Nanobody design against a DUF5615 domain-containing protein

The target was a DUF5615 domain-containing protein: MQENQSRKRKVPQSHDAKFLLDENVSNNLRKLLISKGYDTITVQELNKRGTKNSVLQEIARKESRVLLTFDKDFIKFKHVSDNHLILVDIHPLIDENVLPHFEKFLNSFSFDDLKENIVILQKDKIILKKK

The starting nanobody, numbered sequentially along its chain, was: QVQLVESGGGSVQAGGSLRLSCAASGYTFGISAVAWFRQAPGKGDERVAVIKTSDGSTNYADSVKGRFTISQDNAKNTVYLQMNSLKPEDTALYYCASINVVSENTRTINWGQGTQVTVSS

All structures and outcomes were computed rather than measured, with each effect judged by comparing how a model rated the predicted interfaces.

The first step, A33S+N110F, improved predicted binding over the starting design. In the binder's CDR3, N110 had only grazed target D124 and K125, whereas F110 packed against K125, as binder T108 now did too. Position 33 in CDR1 had no stable target contact as either alanine or serine. An aromatic ring can rest along the aliphatic part of a lysine, so N110F seemed the likelier contributor, although neither mutation was tested alone. This design became the reference, the best so far and the base for the next step.

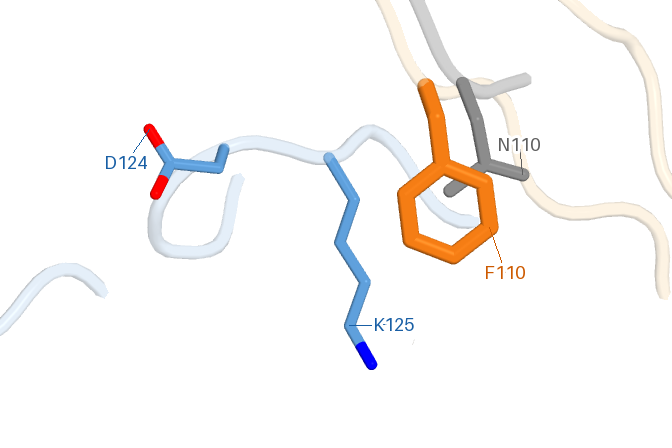
N110F beside target D124 and K125, with the old side chain in gray, the new one in orange and target residues in blue. In every panel, a dashed line is a polar contact in that particular model; the description keeps to bonds found in a majority of the models.

With N105D+F110Y, both in CDR3, predicted affinity stayed about the same. Binder D105 kept the backbone hydrogen bond to target K130 but lost the asparagine's packing against it, and no salt bridge appeared despite the opposite charges. Y110 lay against target K125 as the phenylalanine had, while binder I109 lost contact with target F109. The added charge and hydroxyl apparently brought no net benefit, and the reference was kept.

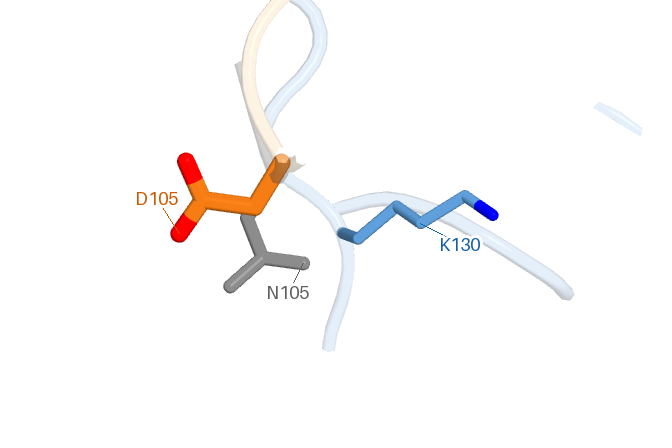
N105D shown with target K130.

Next came I99R, which made the design more likely to bind, by the model. I99 in CDR3 had made no steady contact, but the long, positively charged arginine formed a salt bridge with D113 in a target helix. The pose shifted as well: binder T106 gained a hydrogen bond to target K129, binder R107 packed against target L128, and binder T108 moved from target K125 to I127. The new charge pair probably helped seat CDR3 along this target strand. I99R was carried into the reference.

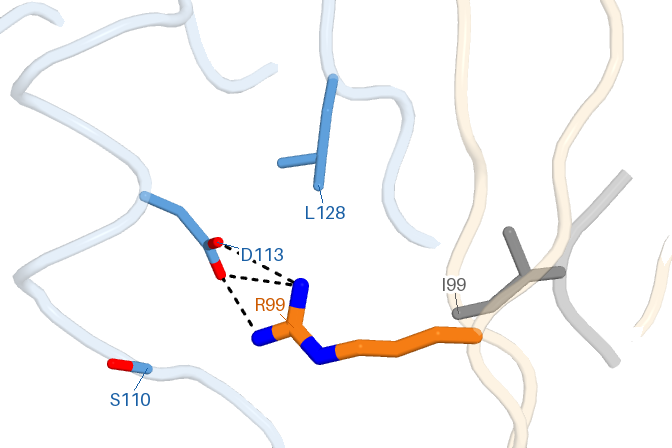
I99R shown with target S110, D113 and L128.

R99N+T106S sharply reduced predicted binding. The short, neutral N99 lost the salt bridge to target D113. Further along CDR3, T106 had hydrogen-bonded to and packed against target K129, while S106 only brushed target I127, L128 and K129. The pose shifted, and binder T108 slipped back from target I127 to K125. Much of what had arrived with the arginine was thus undone, though either mutation could have contributed. Neither was kept.

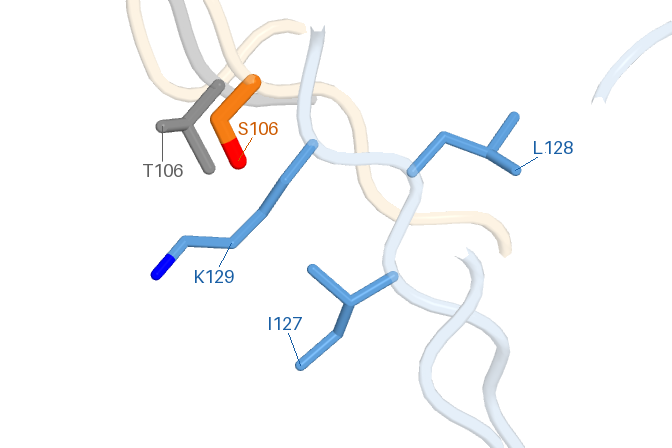
T106S near target I127, L128 and K129, with the old binder laid onto the new pose.

After R107K+F110R, predicted affinity increased. In CDR3, K107 preserved both the backbone hydrogen bond and the packing with target L128. R110 still packed against target K125, although this put like charges close together, and binder framework residue F37 gained contact with target N107. The long stem of arginine may have stood in for the ring, but the local contacts did not clearly explain the gain. Both mutations joined the reference.

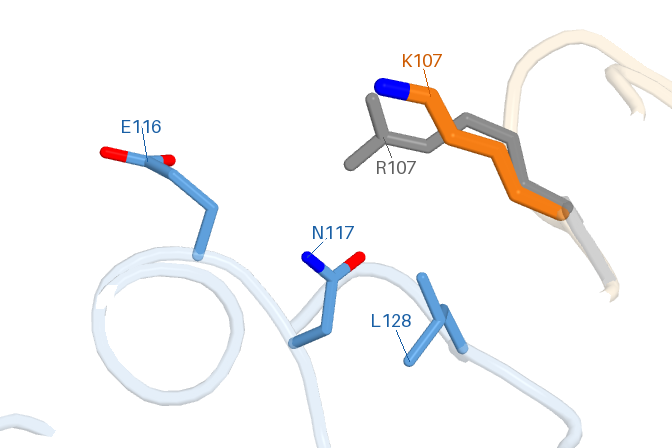
R107K shown with target E116, N117 and L128.

K107G+I109H left the design far less likely to bind, by the model, which could no longer place the binder reliably. In the reference, these CDR3 residues made backbone hydrogen bonds to target L128 and I126, respectively, and I109 nestled among target S108, F109, I126 and L128. Histidine is rather polar for that largely hydrophobic patch, and glycine makes a paired strand more flexible, so both were plausible causes. The pair was discarded.

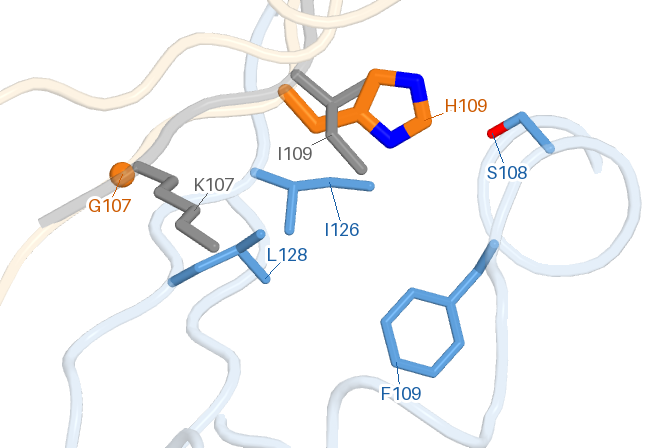
K107G+I109H shown with target S108, F109, I126 and L128.

The step R99S+T108Y brought a large decrease in predicted affinity, and the modelled pose was again too uncertain to read new contacts from. Serine could not be expected to replace the salt bridge from binder R99 to target D113, and tyrosine may have been too bulky where binder T108 had rested on target I127. The effects could not be separated, and the reference stood.

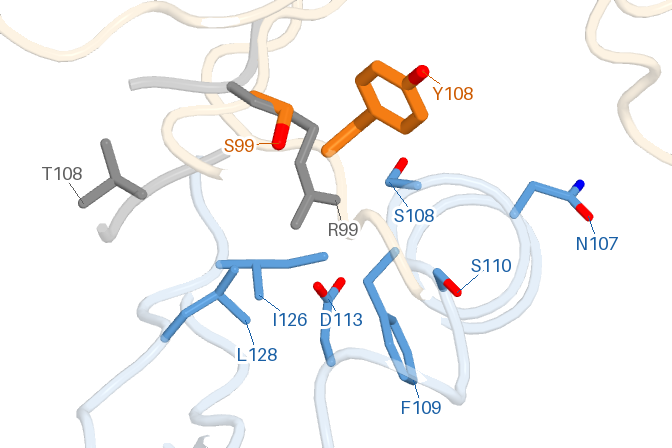
R99S+T108Y laid onto the earlier design's pose, with target N107, S108, F109, S110, D113, I126 and L128.

Under I109P+R110W, predicted binding was greatly reduced, and no dependable arrangement of the complex emerged. Binder I109 had supplied hydrophobic packing and a backbone hydrogen bond to target I126. Proline lacks an amide hydrogen and fits poorly in a strand, so it may have broken that pairing. What tryptophan did in place of R110, which had lain against target K125, could not be determined. Both mutations were dropped.

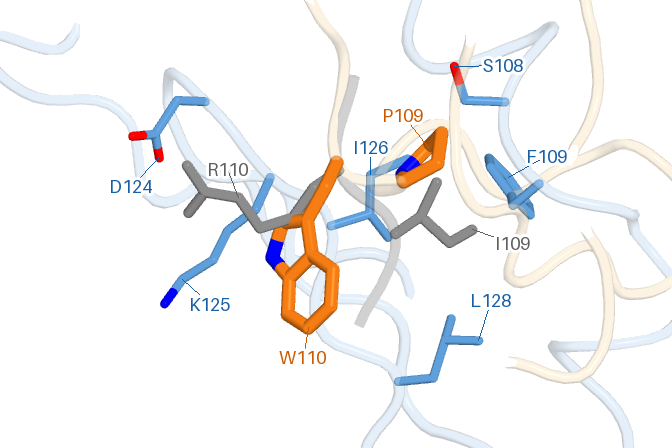
I109P+R110W laid onto the earlier design's pose, with target S108, F109, D124, K125, I126 and L128.

R99G, made on its own, decreased predicted affinity steeply. Glycine had no stable contact with the target, so the salt bridge to D113 was gone, and binder I109 also came away from target S108 and F109. This step isolated the importance of R99 and suggested that it both supplied a charge pair and helped hold the hydrophobic contact in place. The reference retained its arginine.

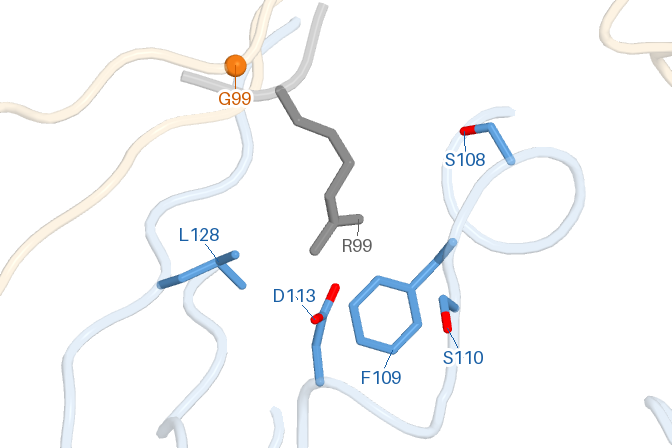
R99G shown with target S108, F109, S110, D113 and L128.

The model rated K107L+R110D less likely to bind than the reference. Binder L107 kept the backbone hydrogen bond and packing with target L128, but D110 made only glancing contact with target D124 and K125. An acid might have been expected to pair with K125, yet no salt bridge formed. Aspartate may have been too short, or been repelled by target D124, and a cost from losing the binder's lysine could not be excluded. The variant was set aside.

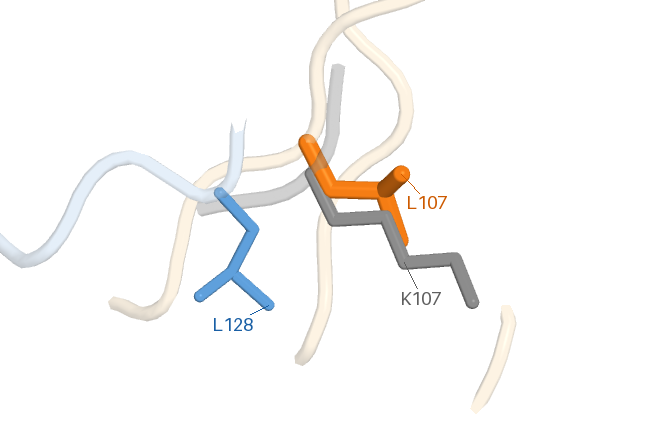
K107L shown with target L128.

For R99D+R110N, predicted binding was much reduced. D99 lost the salt bridge and carried the same charge as the former partner, target D113. N110 hardly reached target D124 and K125, giving up the packing that arginine had provided. The pose shifted, and binder I109 again separated from target S108 and F109. That loss echoed R99G, suggesting that removal of R99 could account for much of the decline. The reference did not change.

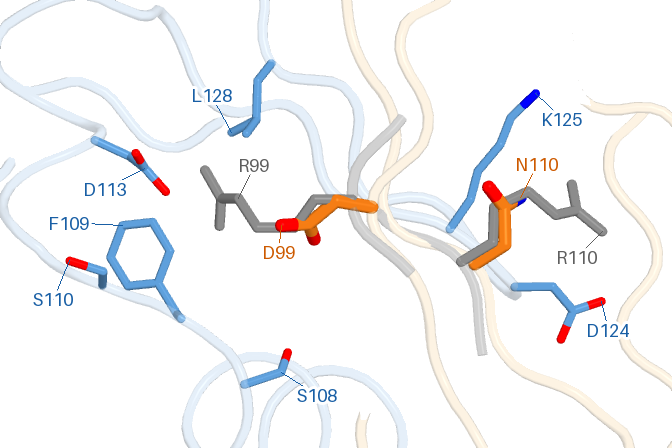
R99D+R110N shown with target residues including D113, D124 and K125.

R99G+R110H made binding far less likely, by the model. Binder H110 still packed against target K125, now without the close pair of like charges. However, G99 offered nothing to target D113, and binder I109 lost its hold on target S108 and F109. Since R99G alone had already caused a large drop, histidine at 110 evidently did not compensate. Neither mutation was carried forward.

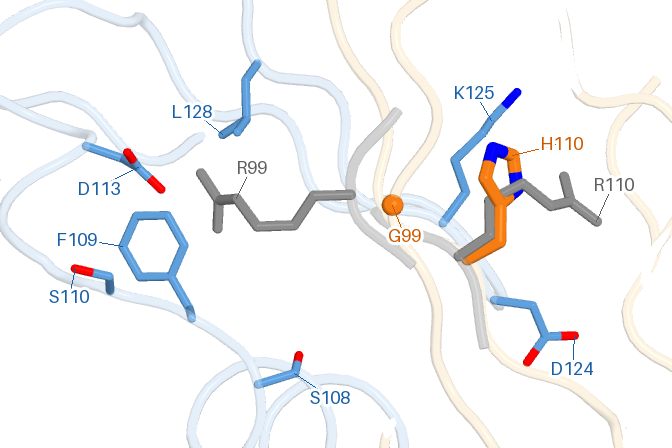
R99G+R110H shown with target residues including F109, D113 and K125.

With R99M+I109Y, predicted affinity decreased markedly. Methionine is long and flexible but uncharged, and it found no steady target contact, suggesting that length alone was not enough at 99. Binder Y109 kept the backbone hydrogen bond to target I126 and packed against L128, but no longer against S108, F109 or I126. Its ring may have been the wrong shape for the patch. Binder F37 also lost target N107, and the variant was rejected.

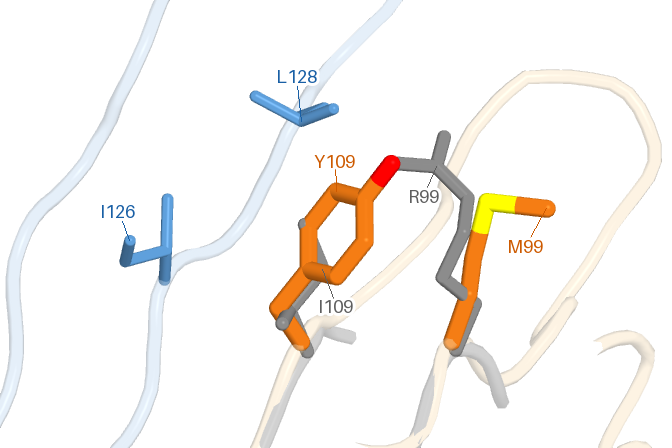
R99M+I109Y shown with target I126 and L128, the old binder laid onto the new pose.

The single mutation T108I strongly reduced predicted binding. Binder T108 had packed against target I127, whereas isoleucine leaned on K125 instead. Binder I109 lost contact with target S108 and F109, and binder F37 moved from target N107 to S108. Threonine and isoleucine are both beta-branched, so the extra bulk or the missing hydroxyl probably disturbed how this part of CDR3 sat. T108 stayed in the reference.

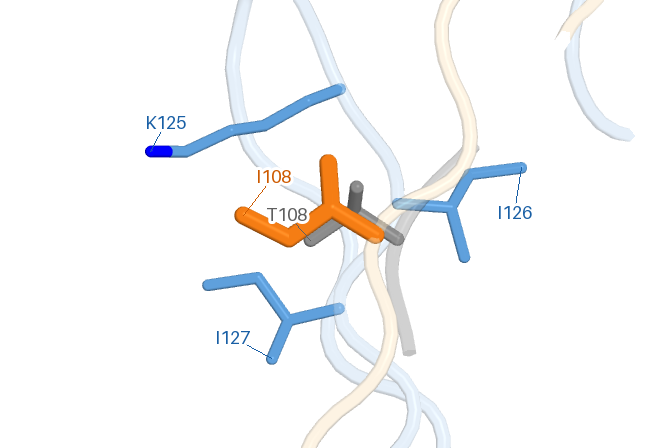
T108I shown with target K125, I126 and I127.

I109V decreased predicted affinity. Valine maintained the backbone hydrogen bond and packing with target I126 but fell short of target S108, F109 and L128, and binder F37 again traded target N107 for S108. Valine is just one carbon smaller than isoleucine, so the patch appeared to need the full reach of the larger side chain. Isoleucine was retained.

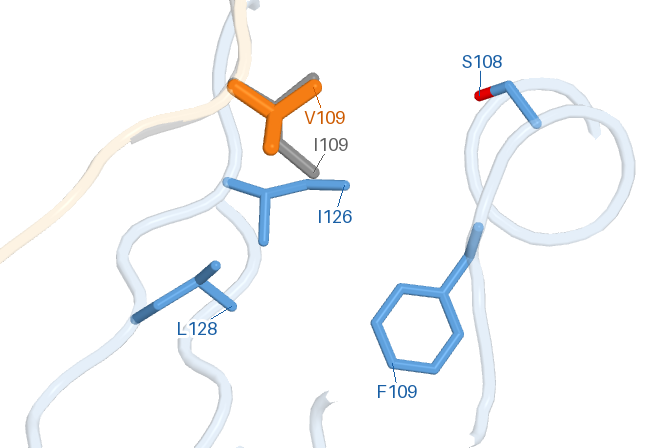
I109V shown with target S108, F109, I126 and L128.

The combination R99G+I109V was far less likely to bind, by the model. The salt bridge to target D113 disappeared, and binder V109 was left with only its backbone hydrogen bond to target I126. Binder T108 picked up target K125, while binder F37 shifted from target N107 to S108. Each mutation had been unfavorable alone, and backbone pairing apparently could not make up for the missing side-chain contacts. The reference remained as it was.

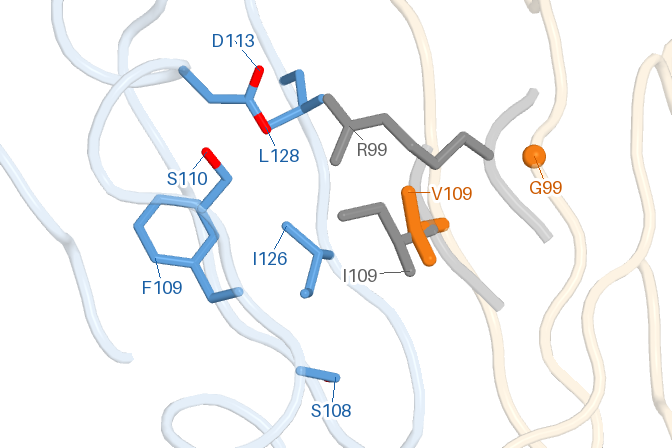
R99G+I109V shown with target S108, F109, S110, D113, I126 and L128.

The best design overall carried A33S+I99R+R107K+N110R relative to the start. Its predicted binding was greatly improved, and its interface was modelled with confidence. Its sequence was: QVQLVESGGGSVQAGGSLRLSCAASGYTFGISSVAWFRQAPGKGDERVAVIKTSDGSTNYADSVKGRFTISQDNAKNTVYLQMNSLKPEDTALYYCASRNVVSENTKTIRWGQGTQVTVSS

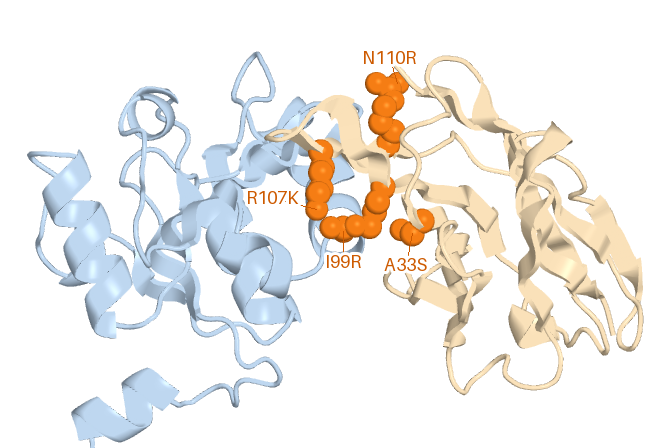
The whole final complex, with the target in pale blue, the binder in pale orange and side chains that differ from the start as orange spheres.

The predictions favored a CDR3 running alongside the target's C-terminal strand, with backbone hydrogen bonds from binder N105, K107 and I109 to target K130, L128 and I126, respectively. Framework residues, which were never mutated, completed the interface. Binder W111 packed against target K104, F105, S108, D124, K125 and I126, binder Y95 against target K104, and binder F37 and D45 against target N107.

The clearest side-chain preferences on the binder were arginine at 99 to pair with target D113, isoleucine at 109 to fill the patch around target F109, I126 and L128, and threonine at 108 against target I127. Paired mutations gave weaker support to lysine at binder position 107 and to a side chain at 110 large enough to lie along target K125, even a positively charged one. The predictions disfavored every replacement of R99, bulkier residues at 108 and even a small trim at 109. On the less direct evidence of paired mutations, they also argued against histidine, tyrosine or proline at 109, glycine at 107 and short polar side chains at 110.